Nanobody variants against a bacterial DUF2281 domain-containing protein

Target, a bacterial DUF2281 domain-containing protein: MTNFHHGKITLEVPDELSEQLLRIGDRLPDLLALSLQQPLLPTKIYHDILDFLTSKPTPEQIIAFRPTAQMQERLNTLLIKSETGELTGTEKQELDEYERIEHLIIMLKAGSLPYLER

Starting nanobody, numbered sequentially along the chain: QVQLVETGGGLVQPGGSLRLSCTASGFTFRNYDMNWVRQAPGKGLEWLSGIVRHTGISSYADSVKGRFTISRDNAKNTLYLQMNSLQPDDTAVYFCARAEQILDPANVDSLDYWGQGTQVTVSS

Here is the predicted structure of the unmutated complex.
């Protein structure tokens, strides 16, 4: 059995929030962890894609469009976790978002592809 | 070791249909986007279609849209291409290929493993 480290923090909150936190109960640590992990995904990525599209790119620029190294590294991590069964619910949603973005890029590039050299 | 093996090519008359299969081994097939690419005689490579790993969302080049249908069976590690209304200019070697990264699937430079190809000939 591995050692598991626990931290404790104490906060003073308004009475209304205290009642809400009590109803959340044992799920509060997970909810906080999810909130701290957000939002690595949709806003920045979508803004980068929108900025690219609104720059009126040439077909050559569209074909050359590549995910950033950070996106590729994060995606590879999620795929490995999926293979090992370690993917969390939030990480599954993150992977699903990458698939939607990929569909957009496929459609964009399919309309711009010349003959490809092998 | 990654292997992709295409089958189902052959000779067909104009207006005919063929179904290509690509059997994958040596990697976790369900985690990768898959693609079909063809090379007609004396021509470069032409990307035809791609299919996303889990959702099965698919996309097509304009030259085959409405006539070709890509699909996958992750339980059988197999990729398919149903080709209908075939014409002589569809004559080519057809390759299945694995995408290296999911955010750049239609780029030939992103296709890291290729099968040996299967010949499709459309002639009367």
């Amino acid at each position: 059995m591995t050692n598991f480290h626990h931290g404790k923090i104490t906060l003073e909150v308004p009475d209304e929030l205290s009642e809400q936190l009590l109803r959340i109960g044992d799920r509060l640590p997970d909810l906080l962890a999810l909130s701290l992990q957000q939002p690595l995904l949709p806003t920045k990525i979508y803004h980068d894609i929108l900025d690219f599209l609104t720059s009126k790119p040439t077909p050559e620029q569209i074909i050359a469009f590549r995910p950033t190294a950070q996106m590729q590294e994060r995606l590879n991590t999620l795929l490995i976790k999926s293979e090992t069964g370690e993917l969390t619910g939030t990480e599954k949603q993150e992977l699903d978002e990458y698939e939607r973005i990929e569909h957009l890029i496929i459609m964009l590039k399919a309309g711009s592809l010349p003959y490809l050299e092998r | 070791q990654v292997q992709l093996v295409e089958t189902g090519g052959g000779l067909v008359q104009p207006g005919g249909s063929l179904r290509l299969s690509c059997t994958a081994s040596g990697f976790t097939f369900r985690n990768y986007d898959m693609n079909w690419v063809r090379q007609a005689p004396g021509k470069g490579l032409e990307w035809l279609s791609g299919i996303v790993r889990h959702t099965g969302i698919s996309s097509y080049a304009d030259s085959v849209k409405g006539r070709f249908t890509i699909s996958r069976d992750n339980a059988k590690n197999t990729l398919y291409l149903q080709m209908n209304s075939l014409q002589p200019d569809d004559t080519a070697v057809y390759f299945c290929a694995r995408a290296e990264q999911i955010l750049d699937p239609a780029n030939v430079d992103s296709l890291d493993y290729w099968g040996q190809g299967t010949q499709v000939t459309v002639s009367s």

All structures and effects here were computed rather than measured, by comparing how predicted interfaces scored.

The first step changed the binder at I57→L in CDR2 and L103→F in CDR3. Neither old residue had assignable contacts, since the starting nanobody could not be placed reliably. Predicted binding was stronger, and this variant became the reference, the design on which further changes were built. L57 lay against target R100 and H103, and F103 against target I106. Better nonpolar packing may have helped, though neither change was tested alone.

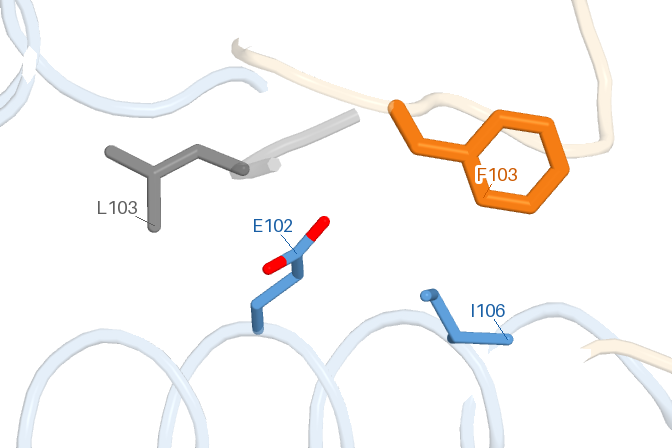
Binder L103→F near target E102 and I106, with the old binder overlaid on the new pose, the old side chain gray, the new one orange and target residues blue. Throughout, dashed lines are the polar contacts of just the one model drawn; the text counts only contacts that most of the models share.

Next came V52→I in CDR2, where the valine only grazed target E99 and H103. The variant scored above the reference and replaced it. Isoleucine packed against both residues and target E102, so its extra carbon probably filled a gap along the helix.

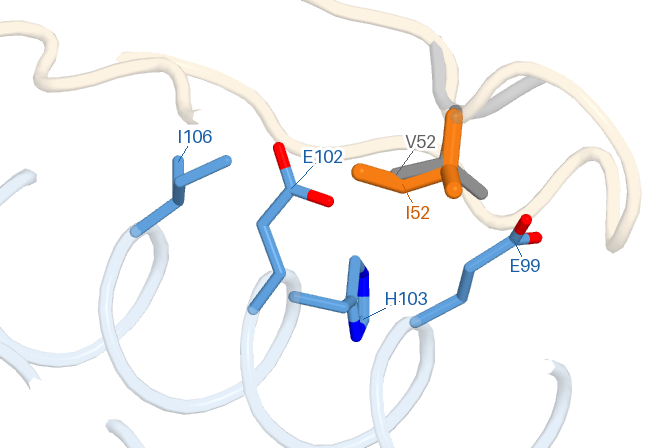
Binder V52→I beside target E99, E102, H103 and I106.

D104→E lengthened a CDR3 aspartate that formed salt bridges with target R66 and K109. The change was predicted to be deleterious and was dropped. Glutamate kept only the R66 bridge, suggesting that the shorter side chain placed the charge better.

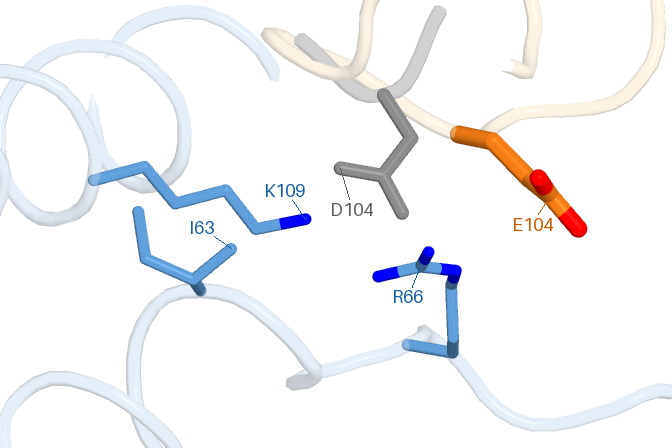
Binder D104→E with target I63, R66 and K109.

I52→L moved the branch point of the side chain resting on target E99, E102 and H103. Predicted binding was weaker, so isoleucine stayed. Leucine missed target E102, as valine had, and binder H54 lost a hydrogen bond to target E99. Shape apparently mattered as well as size.

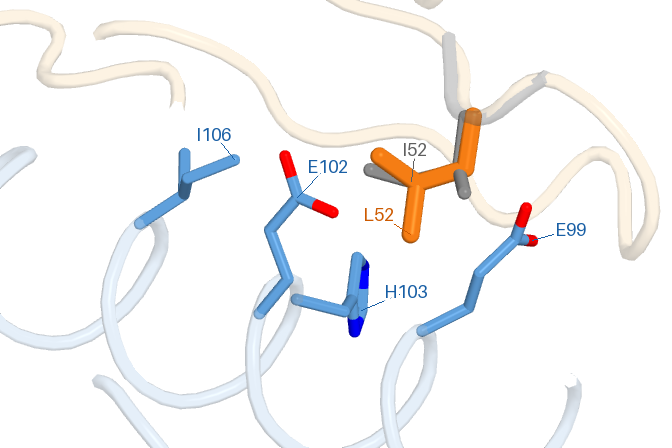
Binder I52→L against target E99, E102, H103 and I106.

The following step paired T55→R in CDR2 with P105→W in CDR3. The threonine touched target D96 and hydrogen-bonded to E99, while the proline sat against target I106, K109 and L113. The pair scored far below the reference and was discarded. R55 bridged to target D96 but approached the like-charged R100, and W105 lay on target E102 and I105. The binder shifted, and its framework W47 left target I106 and L113. Repulsion, bulk or both could have been responsible.

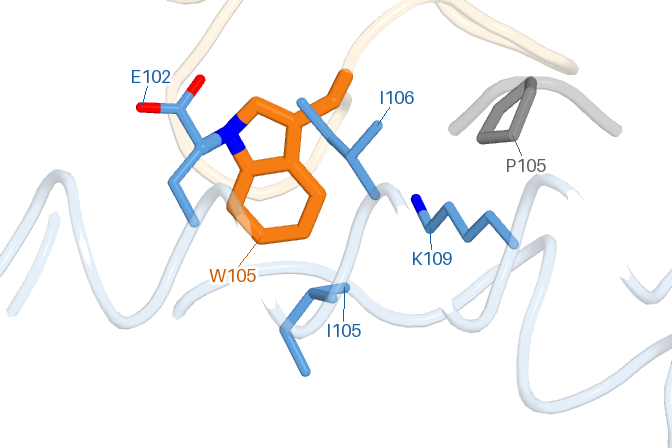
Binder P105→W near target E102, I105, I106 and K109, with the old binder overlaid on the new pose.

R53→K and T55→V were made together in CDR2, where the arginine touched target L79 and the threonine target D96 and E99. The combination was predicted to be neutral, and the reference stood. K53 gained a salt bridge to target E102, while V55 kept the backbone hydrogen bond to target E99 but lacked the side-chain one. Gain and loss may have cancelled.

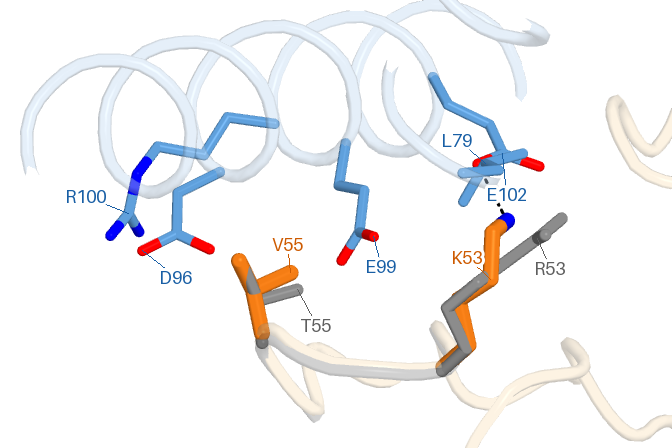
Binder R53→K and T55→V among target L79, D96, E99, R100 and E102.

P105→G removed the ring that rested on target I106, K109 and L113. This was predicted to be beneficial and was carried forward. Glycine itself made little contact, but the pose shifted, bringing binder N31 onto target L79 and E83 and binder H54 onto target L95 at the expense of some framework contacts. A more flexible CDR3 plausibly let the other loops settle.

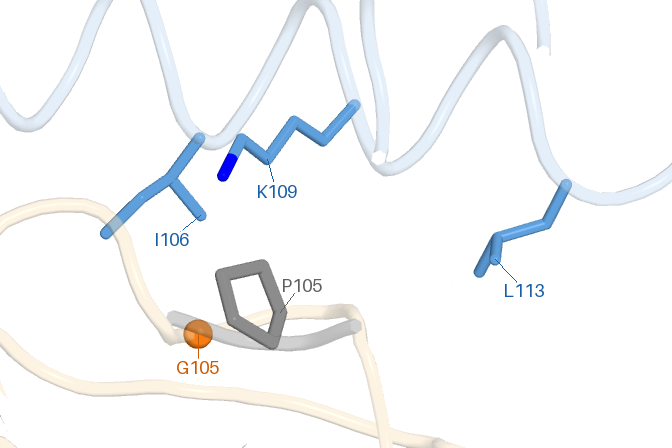
Binder P105→G with target I106, K109 and L113.

Q101→G took away a CDR3 side chain that hydrogen-bonded to target R66. Predicted binding was essentially unchanged, and glutamine was retained. The glycine merely brushed target E102, while binder N31 and H54 gained hydrogen bonds elsewhere, so the original bond seemed dispensable or replaceable.

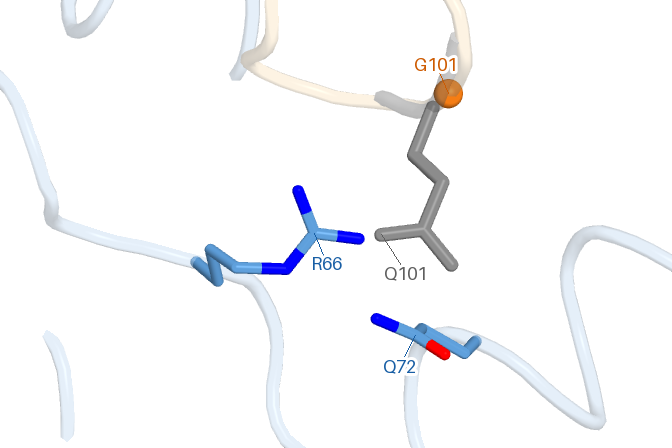
Binder Q101→G near target R66 and Q72.

S59→L in CDR2 was then combined with D104→Q. The serine skimmed target H103, I106 and M107, and the aspartate paired with target R66. This variant scored below the reference and was set aside. L59 packed on the residues serine had skimmed, and Q104 hydrogen-bonded to the backbone of target F65. Losing the R66 salt bridge may have outweighed these gains, although the changes were not separated.

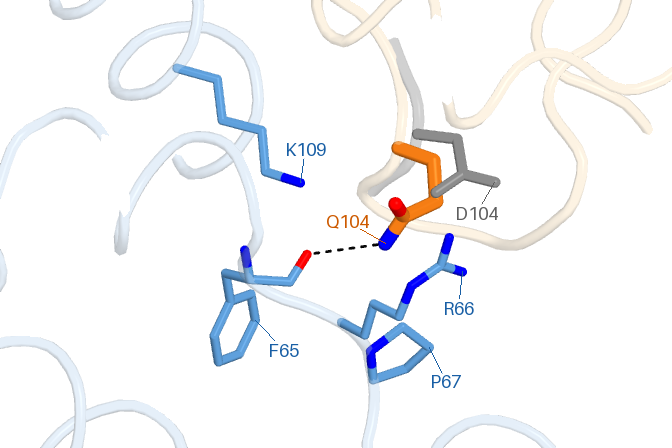
Binder D104→Q beside target F65, R66, P67 and K109.

S59→G trimmed the same serine, with its light touch on target H103, I106 and M107. Predicted binding weakened, and serine stayed. Glycine kept only a faint contact with target H103, and distant contacts were lost, including binder H54 with target L95. The local contacts offered little explanation.

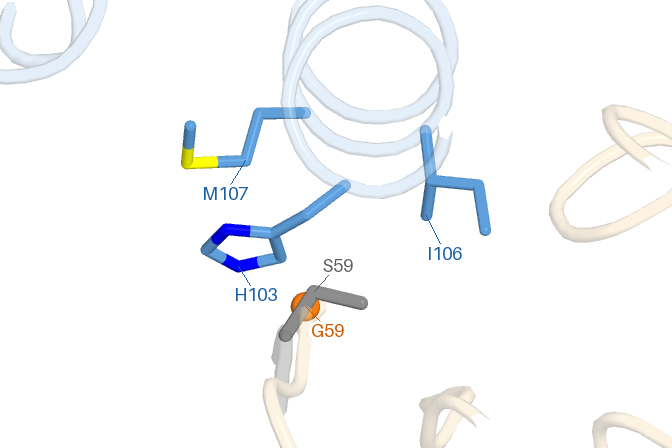
Binder S59→G facing target H103, I106 and M107.

Another step joined I52→H with H54→Y in CDR2. The isoleucine covered target E99, E102 and H103, and the histidine touched target L95 and hydrogen-bonded to E99. The pair was predicted to be strongly deleterious and was not kept. No reliable pose remained to inspect, though larger rings might have crowded the helix.

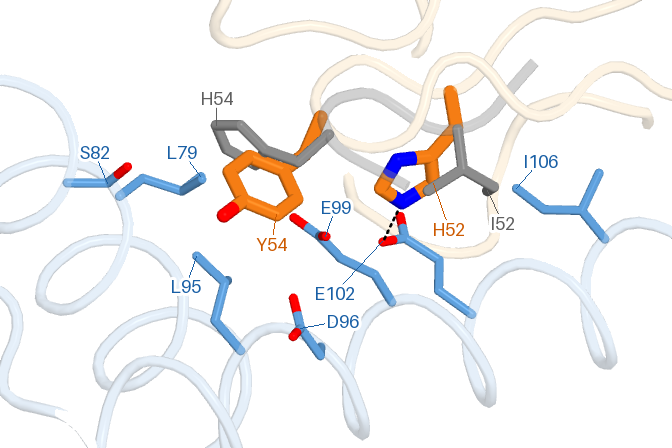
Binder I52→H and H54→Y with target L79, S82, L95, D96, E99, E102 and I106.

T55→S came with I102→P in CDR3. The threonine contacted target D96 and E99, and the isoleucine target P67, L75 and E102. The variant scored about level with the reference, which was retained. S55 preserved the hydrogen bonds to target E99, while P102 touched only target L75. The threonine methyl and the full isoleucine packing appeared inessential.

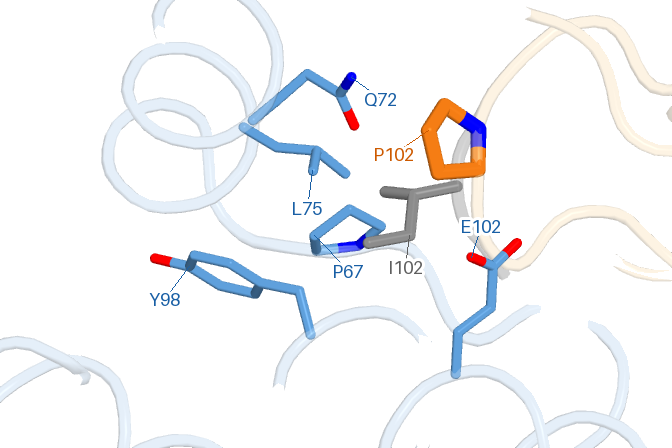
Binder I102→P among target P67, Q72, L75, Y98 and E102.

R53→Q neutralized an arginine that now lay on target E99 and formed a salt bridge with E102. Predicted binding was weaker, so arginine remained. Glutamine touched target L79 and hydrogen-bonded to E102, probably a poor substitute for a positive charge on this acidic surface.

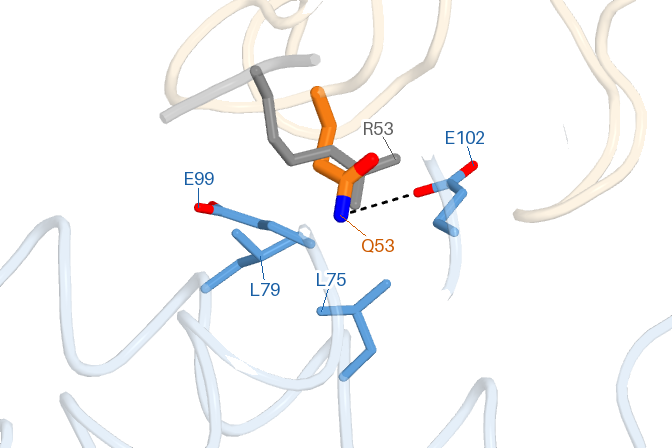
Binder R53→Q near target L75, L79, E99 and E102.

H54→K and I102→S followed, replacing the histidine on target L95 and E99 and the isoleucine on target P67, L75 and E102. Together they scored above the reference, and both were adopted. K54 formed a salt bridge with target E83 and kept the backbone hydrogen bond to E99. S102 hydrogen-bonded to target Q72 and Y98, while binder R30 and R53 gained bridges to target E83 and E99, respectively. Better polar pairing at either site could explain the gain.

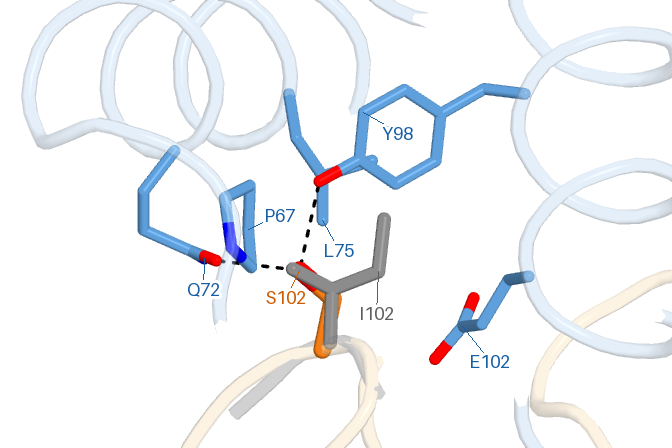
Binder I102→S with target P67, Q72, L75, Y98 and E102.

The next step combined D33→H in CDR1 with S102→V. The aspartate sat near the like-charged target E102, and the serine bonded to target Q72 and Y98. Predicted binding was much weaker, and neither change was kept. H33 hydrogen-bonded to target E102 and V102 packed on target P67 and L75, but the serine's bonds and the bridges to target E83 disappeared. Those losses may have exceeded any relief of repulsion.

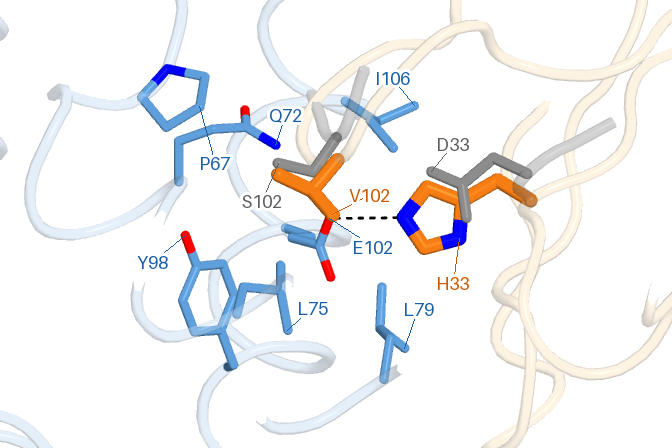
Binder D33→H and S102→V among target P67, Q72, L75, L79, Y98, E102 and I106.

F103→V shrank a residue nestled among target F65, P67, Y98, I101, E102 and I105, with backbone hydrogen bonds to target E102 and K109. It scored far below the reference, and phenylalanine stayed. Valine instead touched target P67, Q72 and L75, and binder E100 lost its bridge to target R66. The ring likely anchored CDR3 in a largely hydrophobic pocket that valine could not fill.

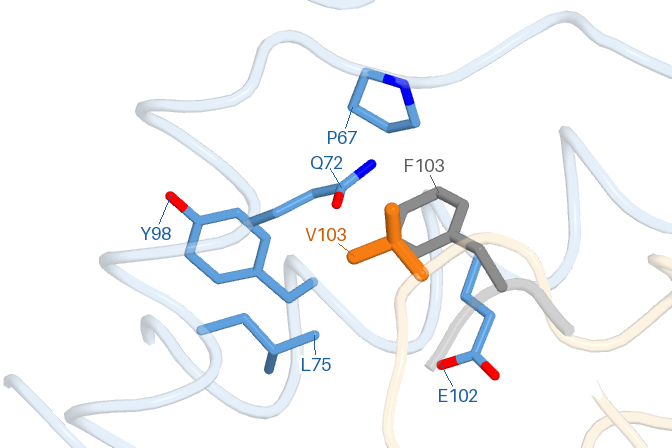
Binder F103→V near target P67, Q72, L75, Y98 and E102, with the old binder overlaid on the new pose.

R53→N replaced the arginine that by then touched target L79 and bridged to E99 and E102. The change was predicted to be deleterious and was left out. Asparagine scarcely reached target L79 and E99. Alongside the glutamine and lysine variants, this suggested a preference for a long, positive side chain.

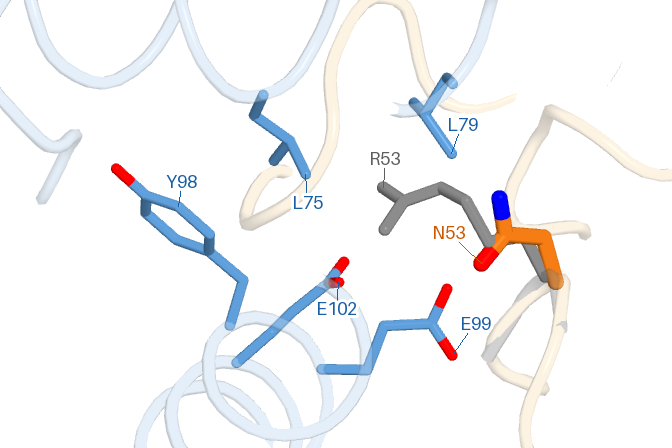
Binder R53→N beside target L75, L79, Y98, E99 and E102.

S102→G and G105→P altered the serine bonded to target Q72 and Y98 and the glycine grazing target I106 and K109. Predicted binding was far weaker, and the reference held. The binder could no longer be placed with confidence. Proline had allowed a defined pose earlier, so the cause may have been losing the serine or the pair's joint effect on loop shape.

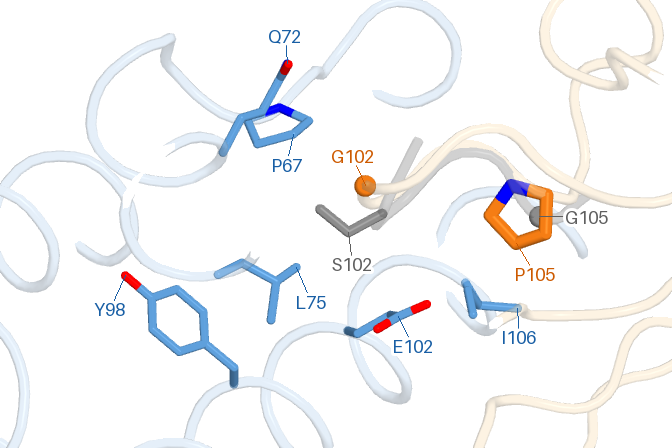
Binder S102→G and G105→P with target P67, Q72, L75, Y98, E102 and I106.

The top-ranked design carried V52→I, H54→K, I57→L, I102→S, L103→F and P105→G, and scored far above the start. Its sequence was: QVQLVETGGGLVQPGGSLRLSCTASGFTFRNYDMNWVRQAPGKGLEWLSGIIRKTGLSSYADSVKGRFTISRDNAKNTLYLQMNSLQPDDTAVYFCARAEQSFDGANVDSLDYWGQGTQVTVSS

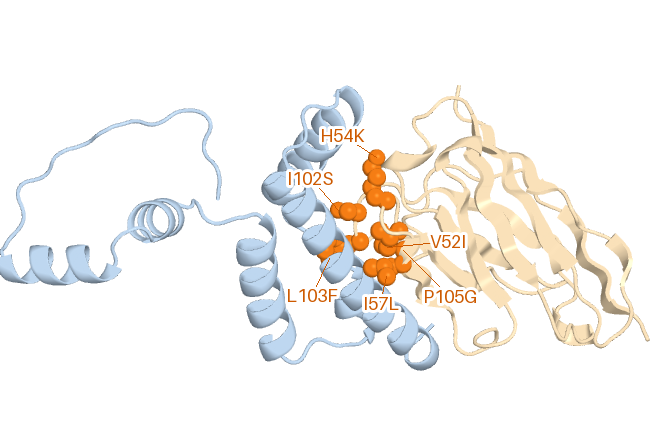
The whole final complex, with the target pale blue, the binder pale orange and side chains differing from the start as orange spheres.

Overall, the predictions favored a binder that met this target's acidic helices with positive charge and its hydrophobic pocket with an aromatic ring. In CDR2, that meant long basic residues at 53 and 54 facing target E83, E99 and E102, isoleucine at 52 against the helix, and a small residue at 55. Leucine at 57 covered target R100 and H103. In CDR3, they favored phenylalanine at 103, aspartate at 104 for target R66, flexible glycine at 105, and serine at 102 for target Q72 and Y98. Support for binder K54, L57 and S102 came only from paired changes.

The predictions argued against shrinking binder F103, neutralizing R53, lengthening D104, reshaping I52 or trimming S59 to glycine. Bulkier replacements at binder 52, 54, 55 and 105 also appeared in strongly disfavored pairs, although their individual costs remained unresolved.